Fitting a nanobody to the charged strands of an outer membrane protein

How do you grip a surface that carries both kinds of charge? The target here is an outer membrane protein, or possibly one domain of it, and the site is a stretch of strands and loops where arginines lie among glutamates, aspartates and several hydrophobic side chains. A charge that suits one residue may repel its neighbour, and any polar group that gets buried needs a partner to replace the water it loses.

The target sequence: MSIRNVICVMVANNNFGFVEGAEYKMDLKTRCIIKGEEEWRAVVEDRGNIYIYSSDTMKTIAVFEFK

The starting binder, a nanobody of 126 residues: QVQLQESGGGLVQAGGSLRLSCAASGNSISKMIVGWYRQAPGKERELVASIPFTGSTNYADSVKGRFTISRDNAKNTVYLQMNSLKPEDTAVYYCAAEPLGPVRRGPDGLNADDYWGQGTQVTVSS

Structure prediction before any mutation:
Amino acid sequence: MSIRNVICVMVANNNFGFVEGAEYKMDLKTRCIIKGEEEWRAVVEDRGNIYIYSSDTMKTIAVFEFK
Amino acid sequence: QVQLQESGGGLVQAGGSLRLSCAASGNSISKMIVGWYRQAPGKERELVASIPFTGSTNYADSVKGRFTISRDNAKNTVYLQMNSLKPEDTAVYYCAAEPLGPVRRGPDGLNADDYWGQGTQVTVSS
Repeated sequence: MSIRNVICVMVANNNFGFVEGAEYKMDLKTRCIIKGEEEWRAVVEDRGNIYIYSSDTMKTIAVFEFK
Repeated sequence: QVQLQESGGGLVQAGGSLRLSCAASGNSISKMIVGWYRQAPGKERELVASIPFTGSTNYADSVKGRFTISRDNAKNTVYLQMNSLKPEDTAVYYCAAEPLGPVRRGPDGLNADDYWGQGTQVTVSS
């Protein structure tokens, strides 16, 4: 399985429950970050930073790095 | 609410090229991640290439330098240009449109919010 640990390094919008400094699991096959019972689609950029965007505004909600 | 139609598959000799198209209807895919996947007989489906709305493309190691994913949001279409084809590229190719935001897991274990095409066969003869 392609589950990796990631750390939230920035929260741009705190209405969605991501916590800066917290660890999350990321499923590399589905490209989703697991937050409790939710899975959030993530975008991996060239430098390995991982972004979650708002589907409504297309703005960054939170940013993660691989641990 | 999104329907995906793949086209451009077929039989080609090794070293040849094919261009796959994934045309979307029903709603725009411009804000989604689009991926090309392939599944050979007896194998698990694997990601080949992806292009998020930001345009930052990703490729499987086995196709880097040979395949190019691109999108044309005005036509609501994503393409996979496949060059220098090898027999091991033989598979059914699927496109998927993957919305941003939280996803729901369906009863089959797949993401219920993803849209999938029906697939197009690519066969590379030696």

Residues are numbered sequentially along each chain, with no antibody numbering scheme, and the nanobody's binding loops are called CDR1, CDR2 and CDR3. All structures and outcomes here are computed, and none has been confirmed by experiment.

Is the p.Ser50Arg mutant a stronger predicted binder than the starting design? No, it is about equivalent. Ser50, in CDR2, only grazes target Arg31. Arginine reaches further, resting against that residue and hydrogen bonding to the backbone of target Ala42, but it also brings positive charge close to target Arg31 and Arg41. The added contact and the repulsion may cancel. The starting design remains the current lead.

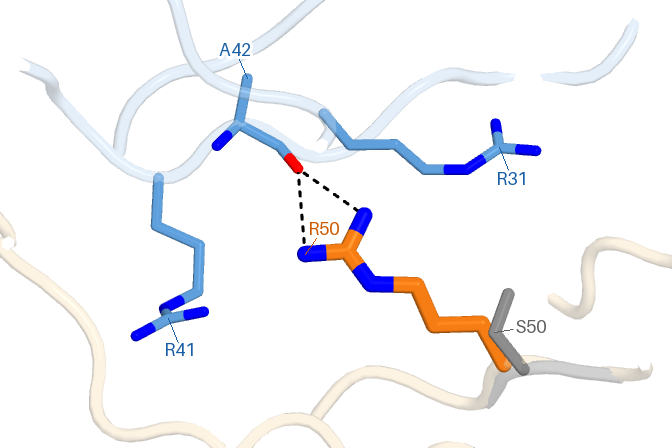
The p.Ser50Arg edit with target Arg31, Arg41 and Ala42, showing the old side chain in gray, the new one in orange and the target residues in blue. Only one of the repeated predictions is pictured each time, with dashes for its possible hydrogen bonds; the discussion ignores those that don't recur across predictions.

Is a mutant with both p.Gly101Phe and p.Pro102Asp predicted to bind more strongly? No, it appears to bind far more weakly. In the current lead's CDR3, Gly101 pairs backbone to backbone with target Arg41, and Pro102 lies against target Trp40. The mutant cannot be placed reliably on the target. A bulky ring may disrupt the backbone pairing, and aspartate may be unwelcome near the target's glutamates, but the two effects cannot be separated.

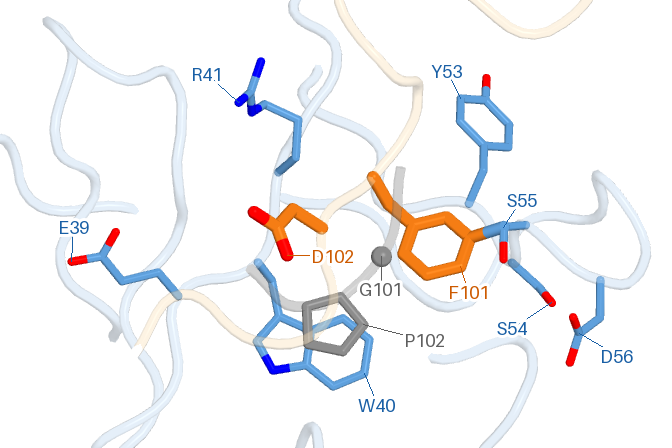
The p.Gly101Phe and p.Pro102Asp edits, with target residues including Glu39, Trp40, Arg41 and Tyr53.

Does p.Asp114Tyr leave predicted binding unchanged? No, binding goes down. Asp114, late in CDR3, forms a salt bridge with target Arg41, which a neutral tyrosine cannot do. The mutant has no dependable modelled pose, so the loss of that charge pair is a likely explanation only.

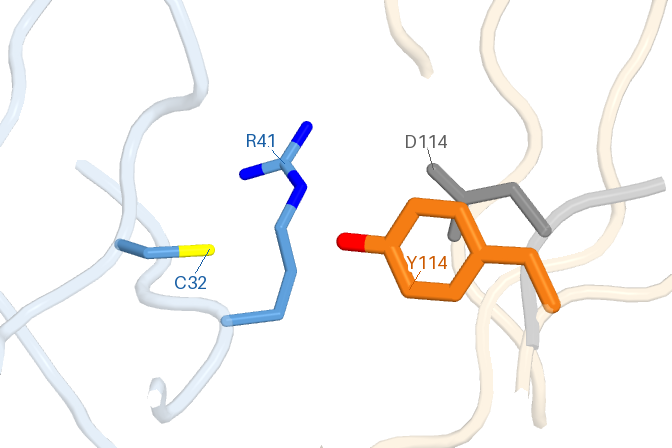
The p.Asp114Tyr edit with target Cys32 and Arg41.

Is the p.Gly101Thr mutant a stronger predicted binder than the current lead? No, it is weaker. This time the glycine that bonds to the backbone of target Arg41 changes alone, and again the binder's placement becomes uncertain. Glycine fits tight spaces and adopts backbone angles that other residues resist, and this part of CDR3 may need either property.

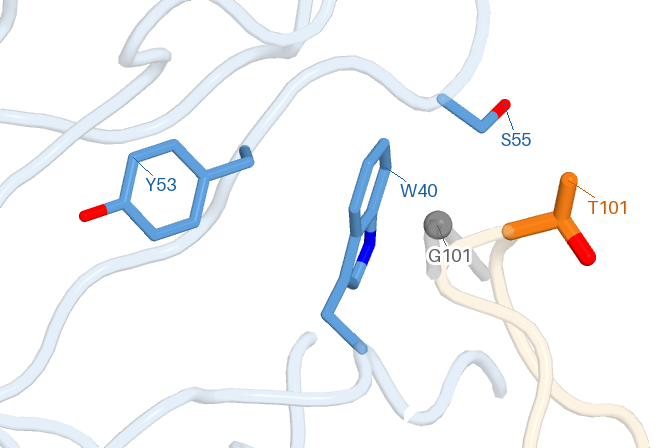
The p.Gly101Thr edit with target Trp40, Tyr53 and Ser55.

Is the p.Phe53Lys mutant expected to bind more strongly? No, it appears to bind much more weakly. The binder's Phe53, in CDR2, nestles against target Tyr53 and Met58, an aromatic ring and a greasy thioether. With lysine there, no convincing complex emerges. A flexible, charged side chain is probably poor cover for this hydrophobic patch.

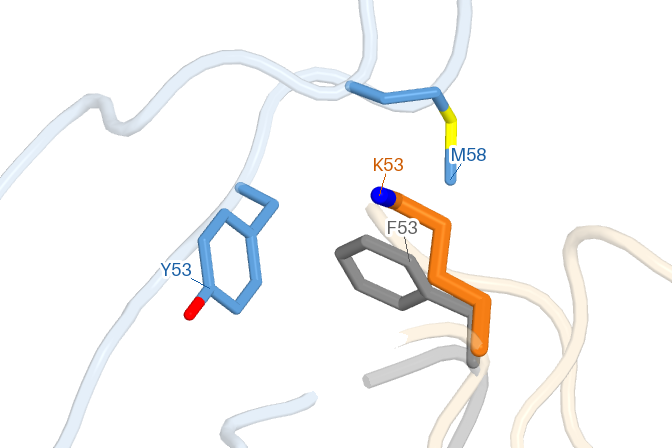
The p.Phe53Lys edit with target Tyr53 and Met58.

Does p.Thr54Gly leave modelled binding as it was? No, binding falls. Thr54, also in CDR2, hydrogen bonds to target Glu45 and leans on target Tyr53, while glycine keeps no consistent contact. With a hydroxyl and a methyl group, threonine seems well suited to this border between acidic and hydrophobic surface.

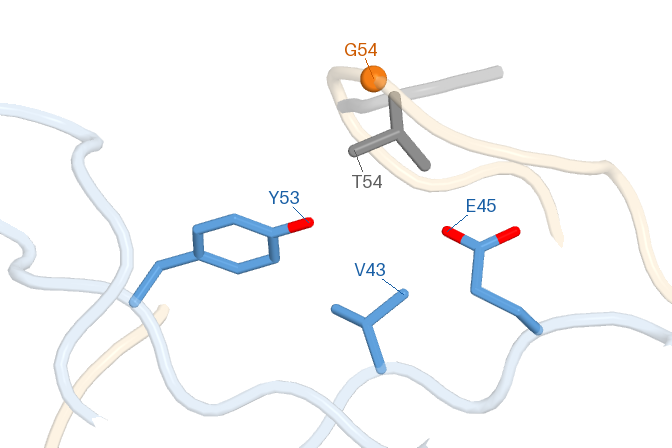
The p.Thr54Gly edit with target Val43, Glu45 and Tyr53.

Do p.Ile33Pro and p.Asn58Tyr together make a stronger predicted binder? No, a weaker one. Ile33, in CDR1, sits against target Arg41 and Val43, while Asn58, in CDR2, just brushes target Val44. The mutant's pose is too uncertain to read. Proline could distort CDR1 or tyrosine could crowd the interface, and neither can be singled out.

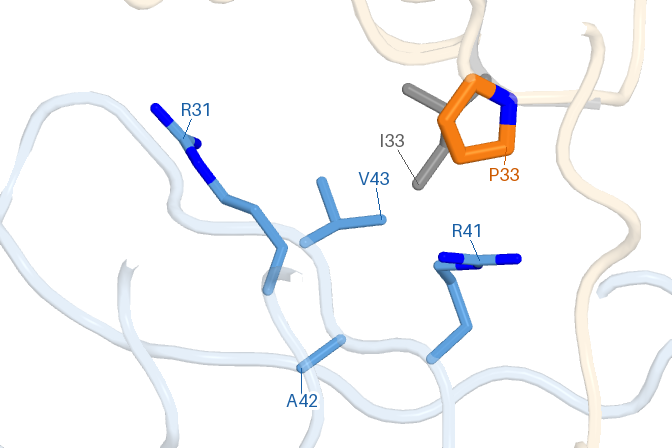
The p.Ile33Pro edit with target Arg31, Arg41, Ala42 and Val43.

Is the p.Pro102Arg mutant predicted to hold the target more tightly? Yes, it appears to bind more strongly. Proline at this CDR3 position touches target Trp40. Arginine keeps that contact and extends to target Glu38, forming a salt bridge. Its hydrocarbon stem can cover the ring while its charged tip meets the acid, which plausibly explains the gain. Elsewhere, binder Thr54 settles against target Glu45. This mutant becomes the current lead.

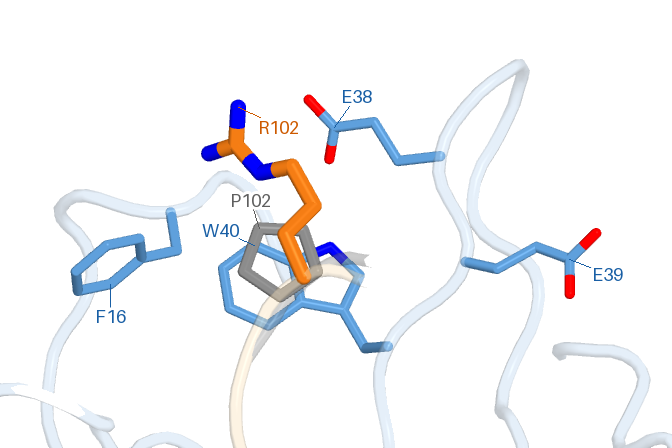
The p.Pro102Arg edit with target Phe16, Glu38, Glu39 and Trp40.

Does p.Arg105Leu leave computed binding unchanged? No, binding goes down. In the current lead, Arg105 of CDR3 makes a salt bridge with target Glu39 and both touches and hydrogen bonds to target Thr30. Leucine still reaches Glu39 but offers neither charge nor a hydrogen bond, which suggests that contact alone is not enough here.

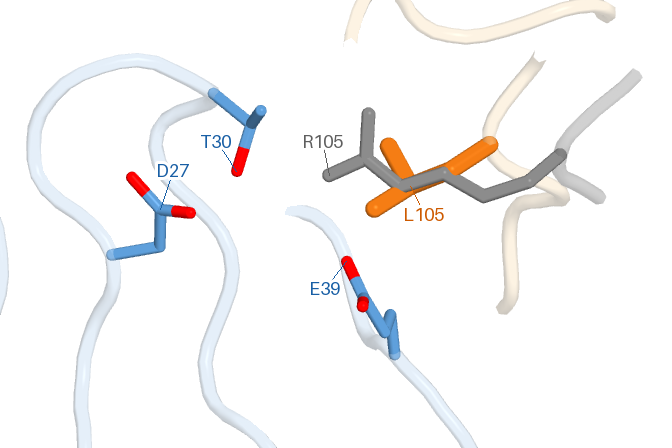
The p.Arg105Leu edit with target Asp27, Thr30 and Glu39.

Is the p.Ile33Gln mutant a stronger predicted binder than the current lead? Yes, it is stronger. Isoleucine gives CDR1 nonpolar contact with target Arg41 and Val43. Glutamine stays against Val43, trades Arg41 for target Arg31, and hydrogen bonds to the backbone of target Ala42, so it probably satisfies a polar group that isoleucine cannot. Meanwhile, binder Ser50 gains a hydrogen bond to target Arg31, and binder Ser56 loses its bond to target Asp46. Gln33 joins Arg102 in the current lead.

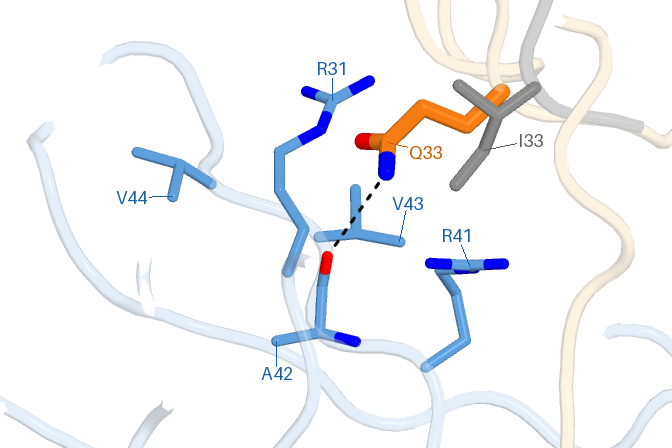
The p.Ile33Gln edit with target Arg31, Arg41, Ala42, Val43 and Val44.

Is a mutant combining p.Leu100Val and p.Asn111Ile expected to bind more strongly? Yes, it appears to. Both edits lie in CDR3. In the current lead, Leu100 meets target Tyr53 and Met58, and the shorter valine touches these as well as target Ser55. Asn111 hydrogen bonds to the backbone of target Thr30, whereas isoleucine rests on target Thr30 and Cys32.

Nearby, binder Gly101 gains a backbone hydrogen bond with target Tyr53 and binder Arg105 regains its bond to target Thr30, although binder Val103 slips off target Arg41. The loop may be seated more snugly, but neither edit can claim the credit alone. Both are carried forward.

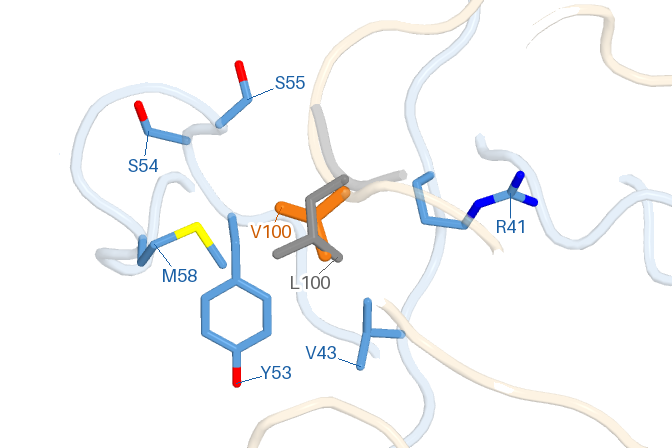
The p.Leu100Val edit, with target residues including Tyr53, Ser55 and Met58.

Does p.Glu98Tyr leave predicted binding where it was? No, binding drops sharply. Glu98, in CDR3, forms salt bridges with target Arg31 and Arg41. Tyrosine still lies against Arg41 but balances neither charge. The backbone hydrogen bonds from binder Pro99 to target Arg41 and from binder Gly101 to target Tyr53 also vanish, as does the contact between binder Gln33 and target Val43. Binder Val103 picks up target Cys32 and Arg41, apparently too little to compensate. The glutamate may help hold the surrounding interface in place.

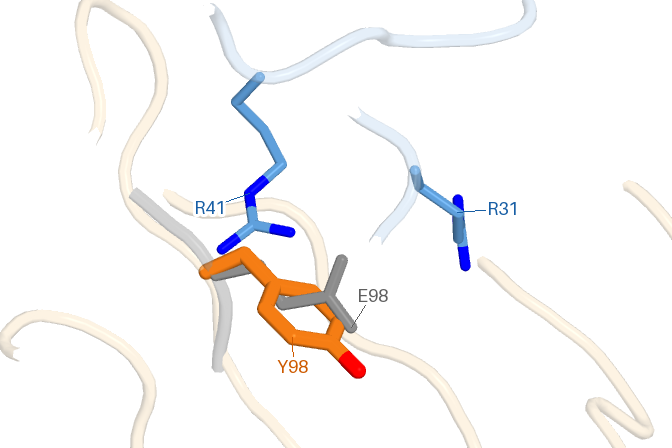
The p.Glu98Tyr edit with target Arg31 and Arg41.

Is the p.Arg105Thr mutant a stronger modelled binder than the current lead? No, it is far weaker. By now, binder Arg105 forms salt bridges with target Asp27 and Glu39 and hydrogen bonds to target Thr30. Threonine only skims target Glu37 and Glu38. Together with the leucine result, this suggests that the position needs both reach and positive charge.

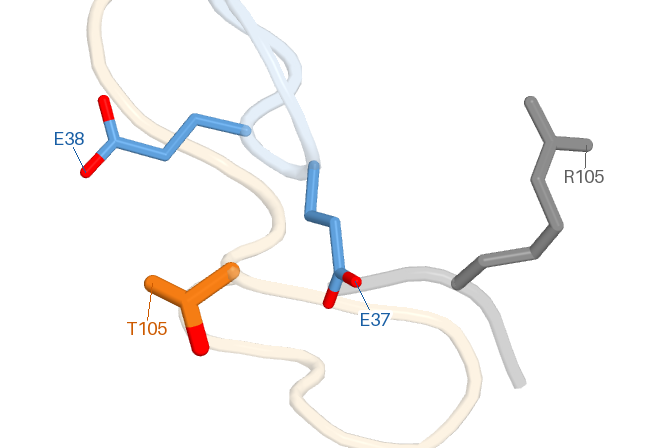
The p.Arg105Thr edit with target Glu37 and Glu38, with the old binder overlaid on the new pose.

Is a mutant that restores two starting residues, through p.Val100Leu and p.Arg102Pro, predicted to bind more strongly? No, it appears to bind more weakly. Leucine keeps target Ser55 and Met58 but loses target Tyr53, and proline keeps target Trp40 but gives up the salt bridge to target Glu38. Binder Gly101 loses its backbone bond to target Tyr53, and binder Gln33 lets go of target Ala42 and Val43. This agrees with the earlier gain from Arg102, but leaves valine's own contribution unresolved.

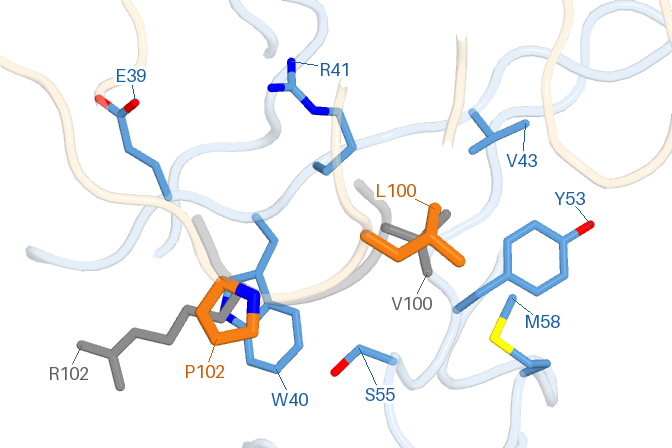
The p.Val100Leu and p.Arg102Pro edits, with target residues including Trp40, Tyr53, Ser55 and Met58.

Does p.Ser56Asn leave computed binding unchanged? Yes, it is essentially unchanged. At this CDR2 position, either residue touches and hydrogen bonds to target Glu45. Asparagine also reaches target Asp46, with no evident benefit, so the current lead keeps its serine.

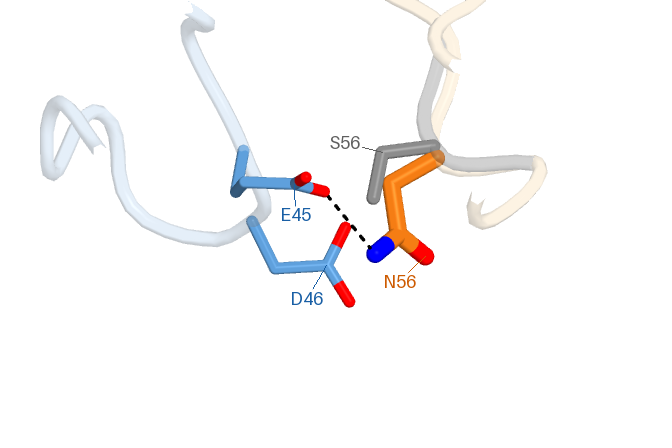
The p.Ser56Asn edit with target Glu45 and Asp46.

Do p.Phe53Leu and p.Asp114Ser together give a stronger predicted binder? No, a much weaker one. The edits remove the CDR2 ring that covers target Tyr53 and Met58, along with the CDR3 acid that pairs with target Arg41, and no trustworthy pose results. Each position has already proved sensitive to a different edit, so both may contribute, but their shares are unknown.

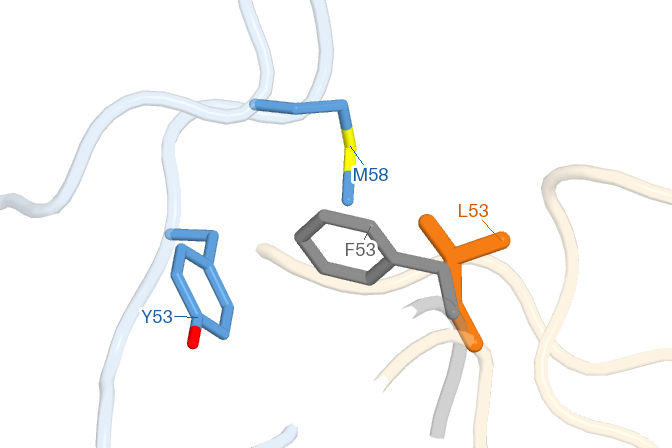
The p.Phe53Leu edit with target Tyr53 and Met58.

The best design overall carries p.Ile33Gln, p.Leu100Val, p.Pro102Arg and p.Asn111Ile. It is predicted to bind far more strongly than the starting nanobody, and its interface is modelled with confidence.

Its sequence: QVQLQESGGGLVQAGGSLRLSCAASGNSISKMQVGWYRQAPGKERELVASIPFTGSTNYADSVKGRFTISRDNAKNTVYLQMNSLKPEDTAVYYCAAEPVGRVRRGPDGLIADDYWGQGTQVTVSS

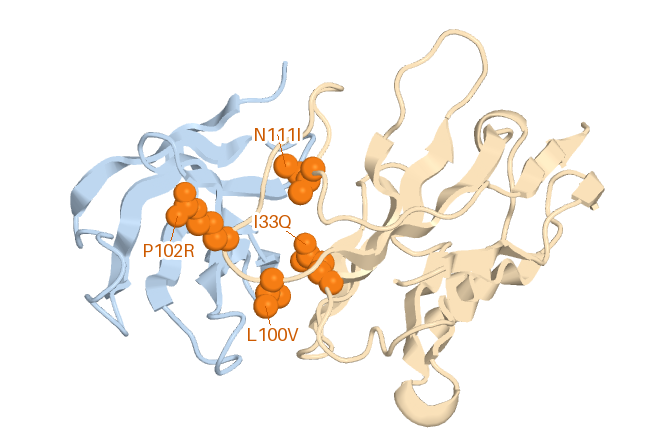
The whole final complex, with the target in pale blue, the binder in pale orange and the side chains that differ from the start as orange spheres.

The predictions favor a binder that answers this target's charges locally, mostly through CDR3. Acids at binder positions 98 and 114 pair with target Arg41, and the one at 98 also reaches target Arg31. Arginine at 102 meets target Glu38 while covering Trp40, and arginine at 105 spans target Asp27 and Glu39. Glycine at 101 appears to let the loop lie backbone to backbone with the target.

Around these positions, the predictions favor phenylalanine at binder position 53 over target Tyr53 and Met58, and valine at 100 with isoleucine at 111, a pair whose benefit is only seen together. Polar side chains suit places where a partner waits: glutamine at 33 for the backbone of target Ala42, and threonine at 54 with serine or asparagine at 56 for target Glu45. The changes to avoid are neutral replacements for the salt-bridging residues, added bulk at 101, loss of the side chain at 54 and a charge on the hydrophobic patch. Extra contact that brings positive charge beside the target's arginines offers no predicted gain.